Side-chain replacements in an antibody Fv against a Pseudomonadaceae antitoxin

The target is the antitoxin Xre/MbcA/ParS-like toxin-binding domain-containing protein from Pseudomonadaceae.

Target sequence: MVRSASEIELIKAATDLFVGDEQRTAEWLNMPAKALNGRRPINMTNSDAELRLALDLIGRLQHGIFT

Starting Fv, numbered sequentially along each chain: VH: EVQLVESGAEVKKPGSSVKVSCKASGDTSGIYFLSWVRQAPGQGLEWMGGIIAIANIVNYAQKFQGRVTITADESTSTAYMELSSLRSEDTAVYYCARLEFRKSPLIPRSDVKEVWGQGTTVTVSS VL: QSALTQPASVSGSLGQSVTISCTGSSSYDIGSSVVSWYQQHPGKAPNLMIYDTNRPSGVSNRFSGSKSGNTASLTISGLQAEDEADYYCSSLTRDFTVVFGGGTKLTVL

Structure prediction before any mutation:
């Protein structure tokens, strides 16, 4: 399967969130999240607005405690 | 300001399960990391696991993997910890602790918001 | 086998300063984690004293935290009788895993 640039960007950000743990990253990407209106993170790639919501969530999770 | 109130003390038999609740009140609108931490009599603090409910992220200490389940009900602002296959060494006080994520990087770390529940005593005896 | 090592006990006289260390094991790096310090009096829940070298609002400025290499330190200056308690460090890693140190009993002489 060929991944879009948006999917690649999201997968990279999620992988960094989980510090390279590919299994946890894949599990999280496929689980609905209330912060994403019940959508799976991996499905947040159909528009720039959706991608921004998912990347903003990841950013807040990374920086709201650690930086 | 948030307060955490935990469910009442429990007396359990070996082999059974316990489910402790942690209800948040006050301004519960933030993104938070909620942990379960236990303390056996005369012993130190031991992290069991934690949850970021709205992001569907759950993590468990390796020692408790397979015996602990942490969940949350956002509609009631209540988190739960269920520990199964109880044994006498599970006798402890069980705390919930809520650490709020900063809303932006501009908020200083001295404005940290972390609160603890009062603790729930679980006694496992025959 | 503790991932975080604290001394079992420390002591100091009224008015003195003490430092409590918290060292990651050779296989446990605390450099990119959030290290917190907690004070616990008997029968009470822990109370956050230091959050990643920062002092929360409402905590006495006699408490300070630092981190260098794989060791975090809590320093308490101007020791008072009420400082006699158990002190714990914790490490929150980027993947949202937490580990506590074994705790340190502070005795004020």
């Amino acid at each position: 399967m060929v991944r879009s640039a948006s999917e690649i960007e999201l997968i990279k950000a999620a992988t960094d969130l989980f510090v390279g743990d590919e299994q946890r990253t894949a599990e999280w990407l496929n689980m609905p999240a209330k912060a994403l209106n019940g959508r799976r993170p991996i499905n947040m790639t159909n528009s720039d607005a959706e991608l921004r919501l998912a990347l903003d969530l990841i950013g807040r999770l990374q920086h709201g405690i650690f930086t | 300001e948030v307060q955490l109130v935990e469910s009442g003390a429990e007396v359990k038999k070996p082999g059974s399960s316990v489910k402790v609740s942690c209800k948040a009140s006050g301004d519960t609108s933030g993104i938070y990391f909620l942990s379960w931490v236990r303390q056996a009599p005369g012993q130190g603090l031991e992290w069991m696991g934690g949850i970021i409910a709205i992001a569907n992220i759950v993590n468990y200490a390796q020692k408790f993997q397979g015996r602990v389940t942490i969940t949350a009900d956002e509609s009631t602002s209540t988190a739960y910890m269920e520990l199964s296959s109880l044994r006498s060494e599970d006798t402890a006080v069980y705390y919930c602790a809520r650490l709020e994520f900063r809303k932006s990087p501009l908020i200083p770390r001295s404005d940290v918001k972390e609160v603890w529940g009062q603790g729930t005593t679980v006694t496992v005896s025959s | 086998q503790s991932a975080l090592t604290q001394p079992a006990s420390v002591s100091g006289s009224l008015g003195q300063s003490v430092t409590i260390s918290c060292t990651g094991s050779s296989s446990y790096d605390i450099g990119s984690s959030v290290v917190s310090w907690y004070q616990q009096h008997p029968g009470k829940a822990p109370n956050l004293m230091i959050y990643d070298t920062n002092r929360p609002s409402g905590v006495s400025n006699r408490f300070s935290g630092s981190k260098s290499g794989n060791t975090a330190s809590l320093t308490i200056s101007g020791l008072q009788a009420e400082d006699e308690a158990d002190y714990y460090c914790s490490s929150l890693t980027r993947d949202f895993t937490v580990v506590f140190g074994g705790g340190t009993k502070l005795t004020v002489l």

All structures and binding outcomes here are computed predictions, not measurements.

The first candidate is heavy-chain I54F + heavy-chain N56Y + light-chain Y51L, and predicted affinity falls, so the start remains the running best. In CDR-H2, F54 keeps the backbone hydrogen bonds to target K34 and A35, while Y56 touches target M31 and A33 but loses asparagine's bond to the P32 backbone. Framework L51 lacks the hydroxyl that bonded to the backbone of target I65. Either missing bond could matter.

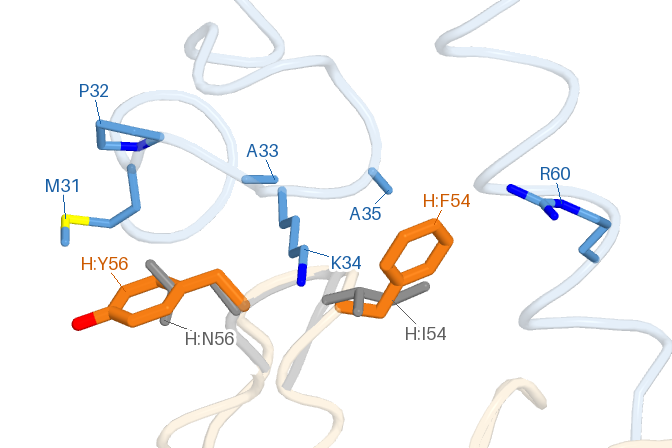
Heavy-chain I54F + N56Y near target M31 through A35, with old side chains gray, new ones orange and target residues blue. Each close-up shows one of several predicted models, with close polar atoms joined by dashes; some don't hold up in repeat predictions, and the text doesn't count them.

Heavy-chain R102F + light-chain T93V scores far below the running best. No reliable binding pose emerges, leaving only the old contacts as clues. T93 in CDR-L3 merely grazes target F66, but R102 in CDR-H3 hydrogen-bonds to the backbone of target H63, G64 and T67. A phenyl ring cannot donate such bonds to the target's C-terminal tail, a plausible but unisolated cause.

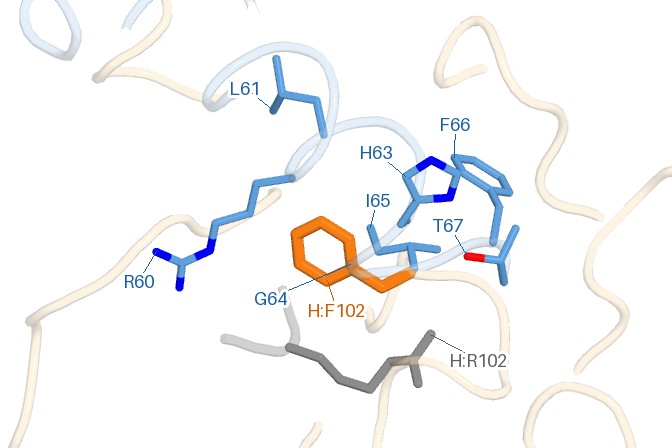
Heavy-chain R102F, laid onto the earlier pose, beside target R60 and H63 through T67.

With heavy-chain N56Y alone, the modelled interface deteriorates. Tyrosine still rests against target M31, but the bond to the P32 backbone disappears, as does one from heavy-chain R109 to target T67. Asparagine's short amide seems better sized to reach this loop's backbone.

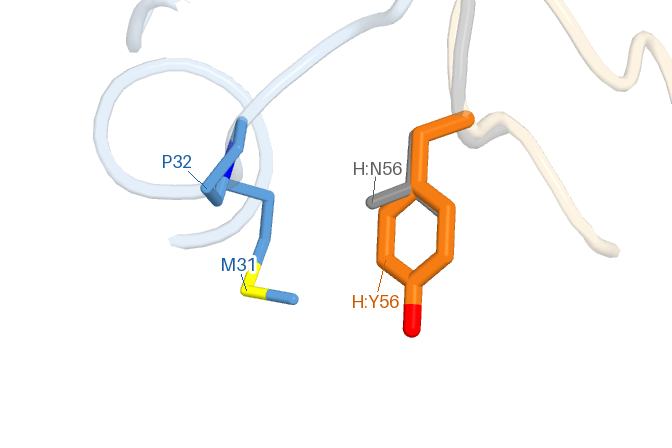
Heavy-chain N56Y beside target M31 and P32.

Next is heavy-chain L99D + heavy-chain F101W + light-chain L92P, for which predicted affinity falls sharply. All three original CDR3 side chains contact target I65, with F101 also covering target L61 and G64, and L92 reaching F66. The new pose is uncertain, but a charge, a larger ring or a backbone-constraining proline could each disturb this hydrophobic cluster.

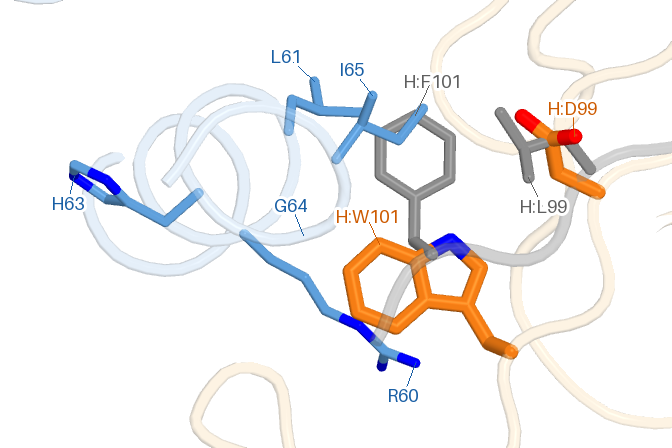
Heavy-chain L99D + F101W, laid onto the earlier pose, near target L61, G64 and I65.

Heavy-chain R102Q + light-chain R94V scores far below the running best, and the Fv cannot be placed with confidence. Glutamine has less reach and fewer donors than R102 for the tail's backbone. In CDR-L3, valine cannot reproduce the salt bridge from R94 to target D16 and offers less surface to F66. The two effects cannot be separated.

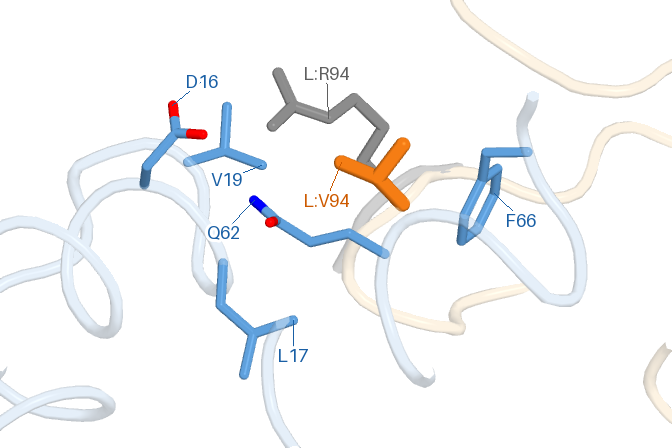
Light-chain R94V, laid onto the earlier pose, near target D16, V19 and F66.

Heavy-chain R109P leaves predicted affinity about the same and is not carried forward. This CDR-H3 residue gives up its hydrogen bonds to the backbone of target I65, F66 and T67 but still lies against T67. Elsewhere, light-chain D52 gains a bond to T67, and light-chain R94 loses its bonds to target D16. Gains and losses may roughly cancel.

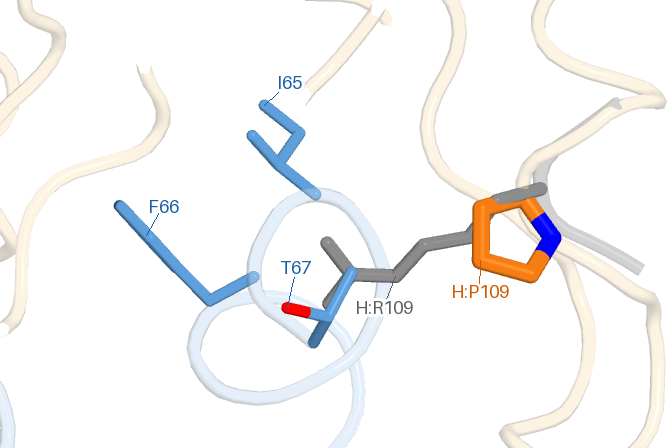
Heavy-chain R109P beside target I65, F66 and T67.

On making heavy-chain I52Q, the modelled interface deteriorates severely. I52 in CDR-H2 sits against L61 on a target helix, whereas the glutamine version has no dependable pose. A polar amide is probably a poor partner for that leucine, which suggests that this small hydrophobic contact matters a great deal.

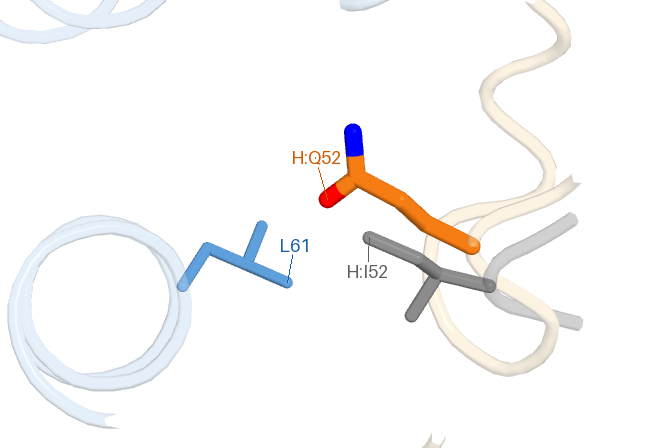
Heavy-chain I52Q beside target L61.

For heavy-chain N56H + R102Y, predicted affinity falls. Histidine, like tyrosine before it, keeps the contact with target M31 but misses the P32 backbone. Y102 retains only the backbone-to-backbone bond with target G64 out of arginine's whole network. Both replacements remove polar contacts, so either could contribute.

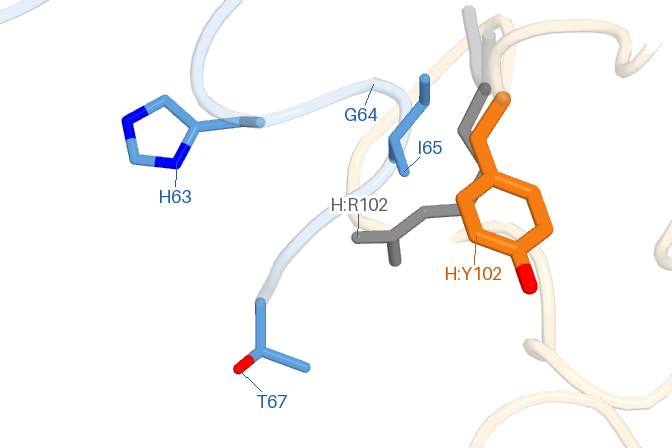
Heavy-chain R102Y near target H63, G64, I65 and T67.

With light-chain D95L, predicted affinity rises, and this becomes the running best. The CDR-L3 aspartate bonds to target R24 through its backbone, while leucine instead settles against target F18. Neighboring light-chain R94 picks up target V19 and loses its salt bridge to D16. Covering this nonpolar patch appears to be worth more than the polar contacts given up.

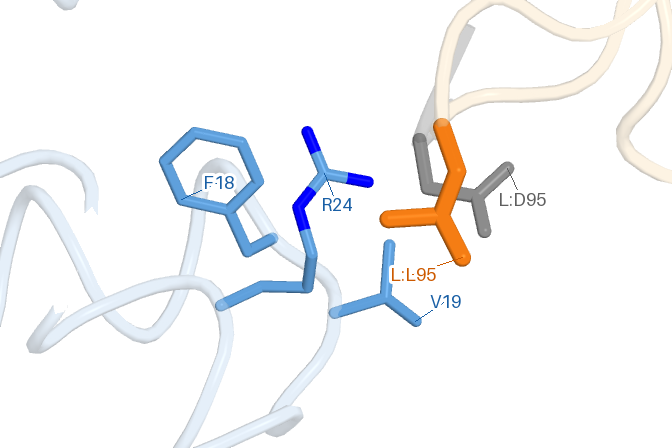
Light-chain D95L near target F18, V19 and R24.

Heavy-chain I31F + I54V + V58I scores above the running best, and all three replacements carry forward. In CDR-H1, F31 keeps the contact with target R60 and extends to L57. V54 sheds its packing against target A35 but preserves the backbone bonds to K34 and A35. I58 brushes target R24, where valine had no steady contact, and heavy-chain I57 now reaches target L61. Broader coverage of the helix may help, though no single replacement can be credited.

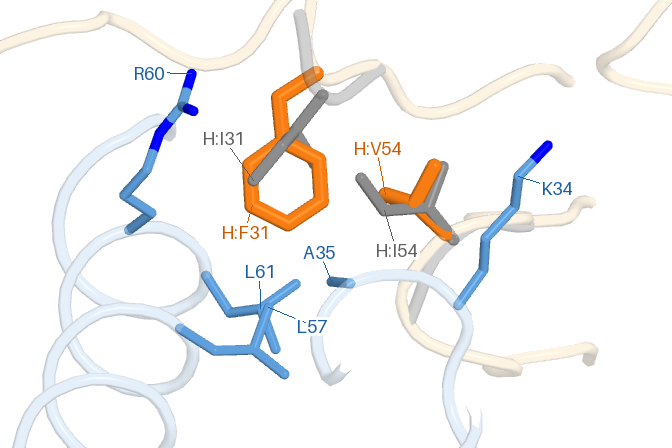
Heavy-chain I31F + I54V near target K34, A35, L57 and R60.

Heavy-chain N59Y scores below the running best. Asparagine in CDR-H2 only skims target R24, while tyrosine both lies against it and hydrogen-bonds to it. However, light-chain F96 loses contact with target L61. That loss might outweigh the gain, but the contacts do not clearly explain the result.

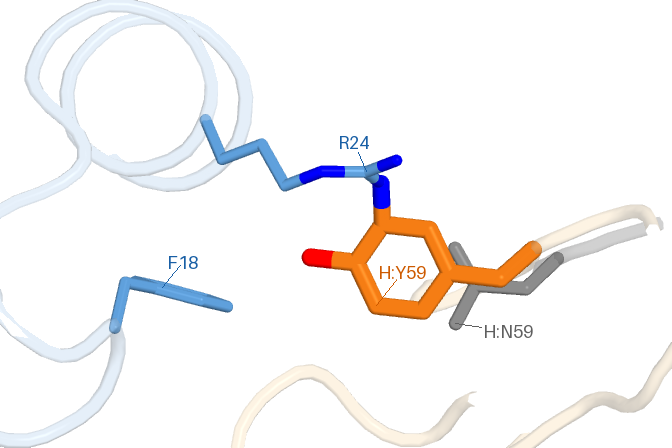
Heavy-chain N59Y near target F18 and R24.

Under heavy-chain F31Y + I57K + F101G, predicted affinity falls steeply, with no trustworthy pose to inspect. Y31 adds a hydroxyl to the ring that faced target L57 and R60. Lysine puts a charge where I57 met target W28 and L61, and glycine deletes the side chain covering L61, G64 and I65. The latter two look more disruptive, on chemical grounds alone.

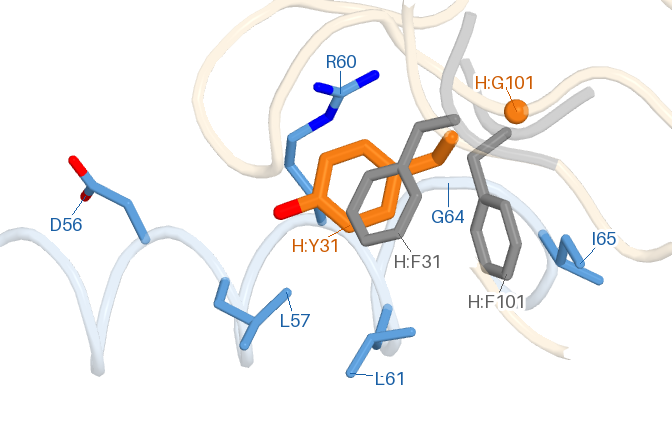
Heavy-chain F31Y + F101G, laid onto the earlier pose, near target L57, R60, L61 and I65.

Light-chain V34T scores about level with the running best and is not kept. Valine in CDR-L1 rests on target F66, while the similarly shaped but more polar threonine makes only glancing contact with I65 and F66. Light-chain L95 gains contact with target V19, which may compensate.

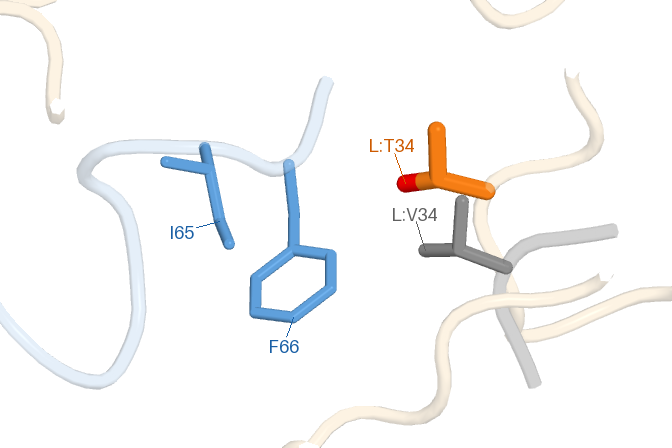
Light-chain V34T beside target I65 and F66.

With heavy-chain I58E + N59D, the modelled interface deteriorates. Two acids near target R24 might seem complementary, yet neither forms a salt bridge. E58 grazes R24 as isoleucine did, D59 loses asparagine's faint contact, and heavy-chain framework E74 comes away from target K34. The charges may be paying a desolvation cost without finding a partner.

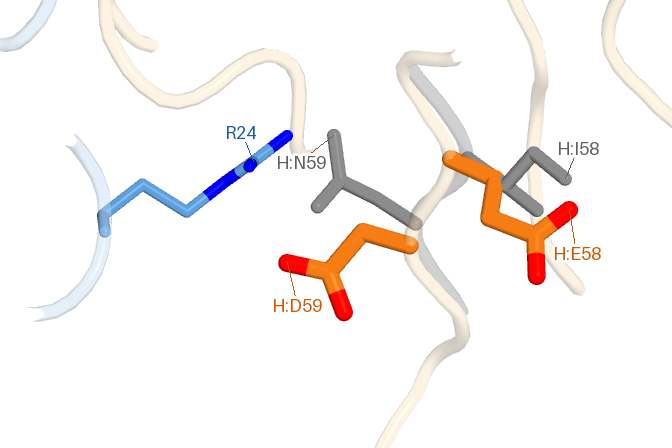
Heavy-chain I58E + N59D beside target R24.

For heavy-chain F101L + R109P, the modelled interface improves, giving a new running best. L101 keeps phenylalanine's contacts with target L61, G64 and I65 and adds packing and a backbone hydrogen bond to R60. P109 trades a bond to the target I65 backbone for packing against T67, and light-chain D52 again bonds to T67. Proline alone was neutral earlier, hinting at a role for leucine, but the background differs and the two may cooperate.

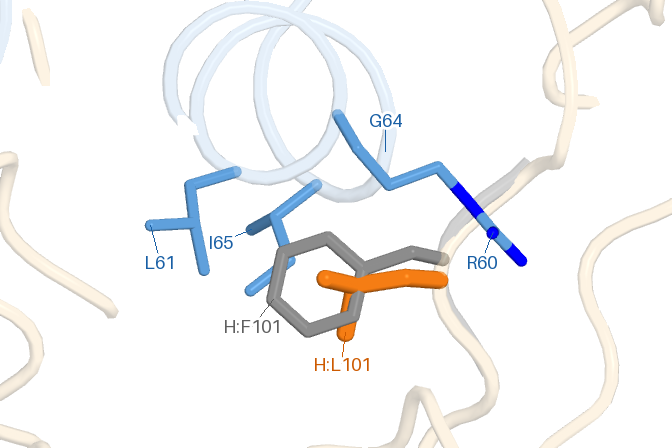
Heavy-chain F101L near target R60, L61, G64 and I65.

With heavy-chain F31I + heavy-chain K103S + light-chain R94K, predicted affinity rises, and all three are kept. The restored I31 touches target R60 but not L57, and S103 in CDR-H3 retains little of lysine's contact with R60. K94 stays against target V19 and F66 without arginine's bond to the D16 backbone. Elsewhere, heavy-chain I58 gains a backbone bond to target R24, and light-chain Y51 gains packing against target I65. Removing a positive charge beside R60 might help, but these mixed changes give no clear explanation.

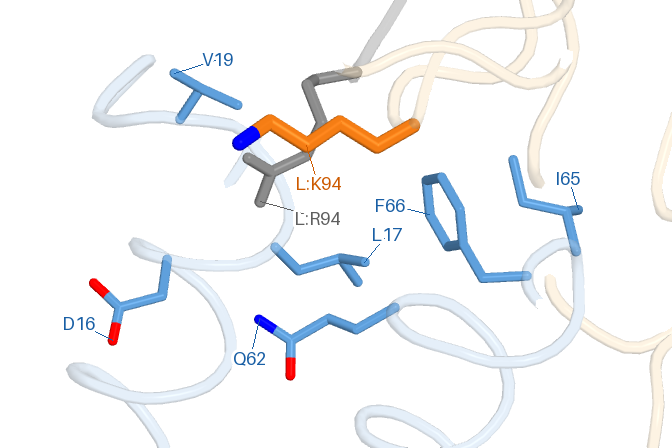
Light-chain R94K near target D16, V19 and F66.

That candidate is the overall best and scores far above the start. It carries heavy-chain I54V + V58I + F101L + K103S + R109P and light-chain R94K + D95L.

Final Fv: VH: EVQLVESGAEVKKPGSSVKVSCKASGDTSGIYFLSWVRQAPGQGLEWMGGIIAVANIINYAQKFQGRVTITADESTSTAYMELSSLRSEDTAVYYCARLELRSSPLIPPSDVKEVWGQGTTVTVSS VL: QSALTQPASVSGSLGQSVTISCTGSSSYDIGSSVVSWYQQHPGKAPNLMIYDTNRPSGVSNRFSGSKSGNTASLTISGLQAEDEADYYCSSLTKLFTVVFGGGTKLTVL

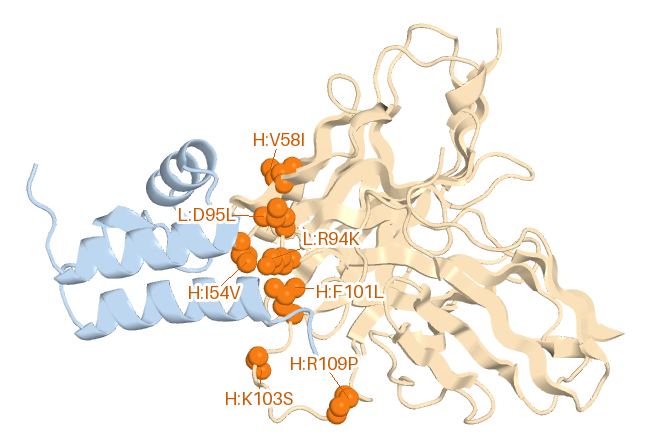
The whole final complex, with the target pale blue, the binder pale orange and side chains that differ from the start as orange spheres.

Against this target, the predictions favor hydrophobic coverage of L61, I65 and F66. That means aliphatic side chains at heavy-chain 52 and 101, supported by light-chain L92 and F96, with light-chain 34 accepting valine or threonine. They also favor leucine over aspartate at light-chain 95, facing target F18 and V19, the one gain traced to a single replacement.

Around that core, the predictions favor hydrogen bonds to the target's loop backbone: heavy-chain N56 to P32, the main chain of heavy-chain 54 to K34 and A35, and heavy-chain R102 and light-chain Y51 to the tail. A long side chain at light-chain 94 covers target V19 and F66, while its salt bridge to D16 seems dispensable, as does arginine at heavy-chain 109.

On the heavy chain, they argue against glutamine at 52 and tyrosine at 56 or 59. With less certainty, since these changes come only in combinations, they also argue against replacing R102, placing charges at 57 or 99, using glycine or tryptophan at 101, and putting acids at 58 and 59.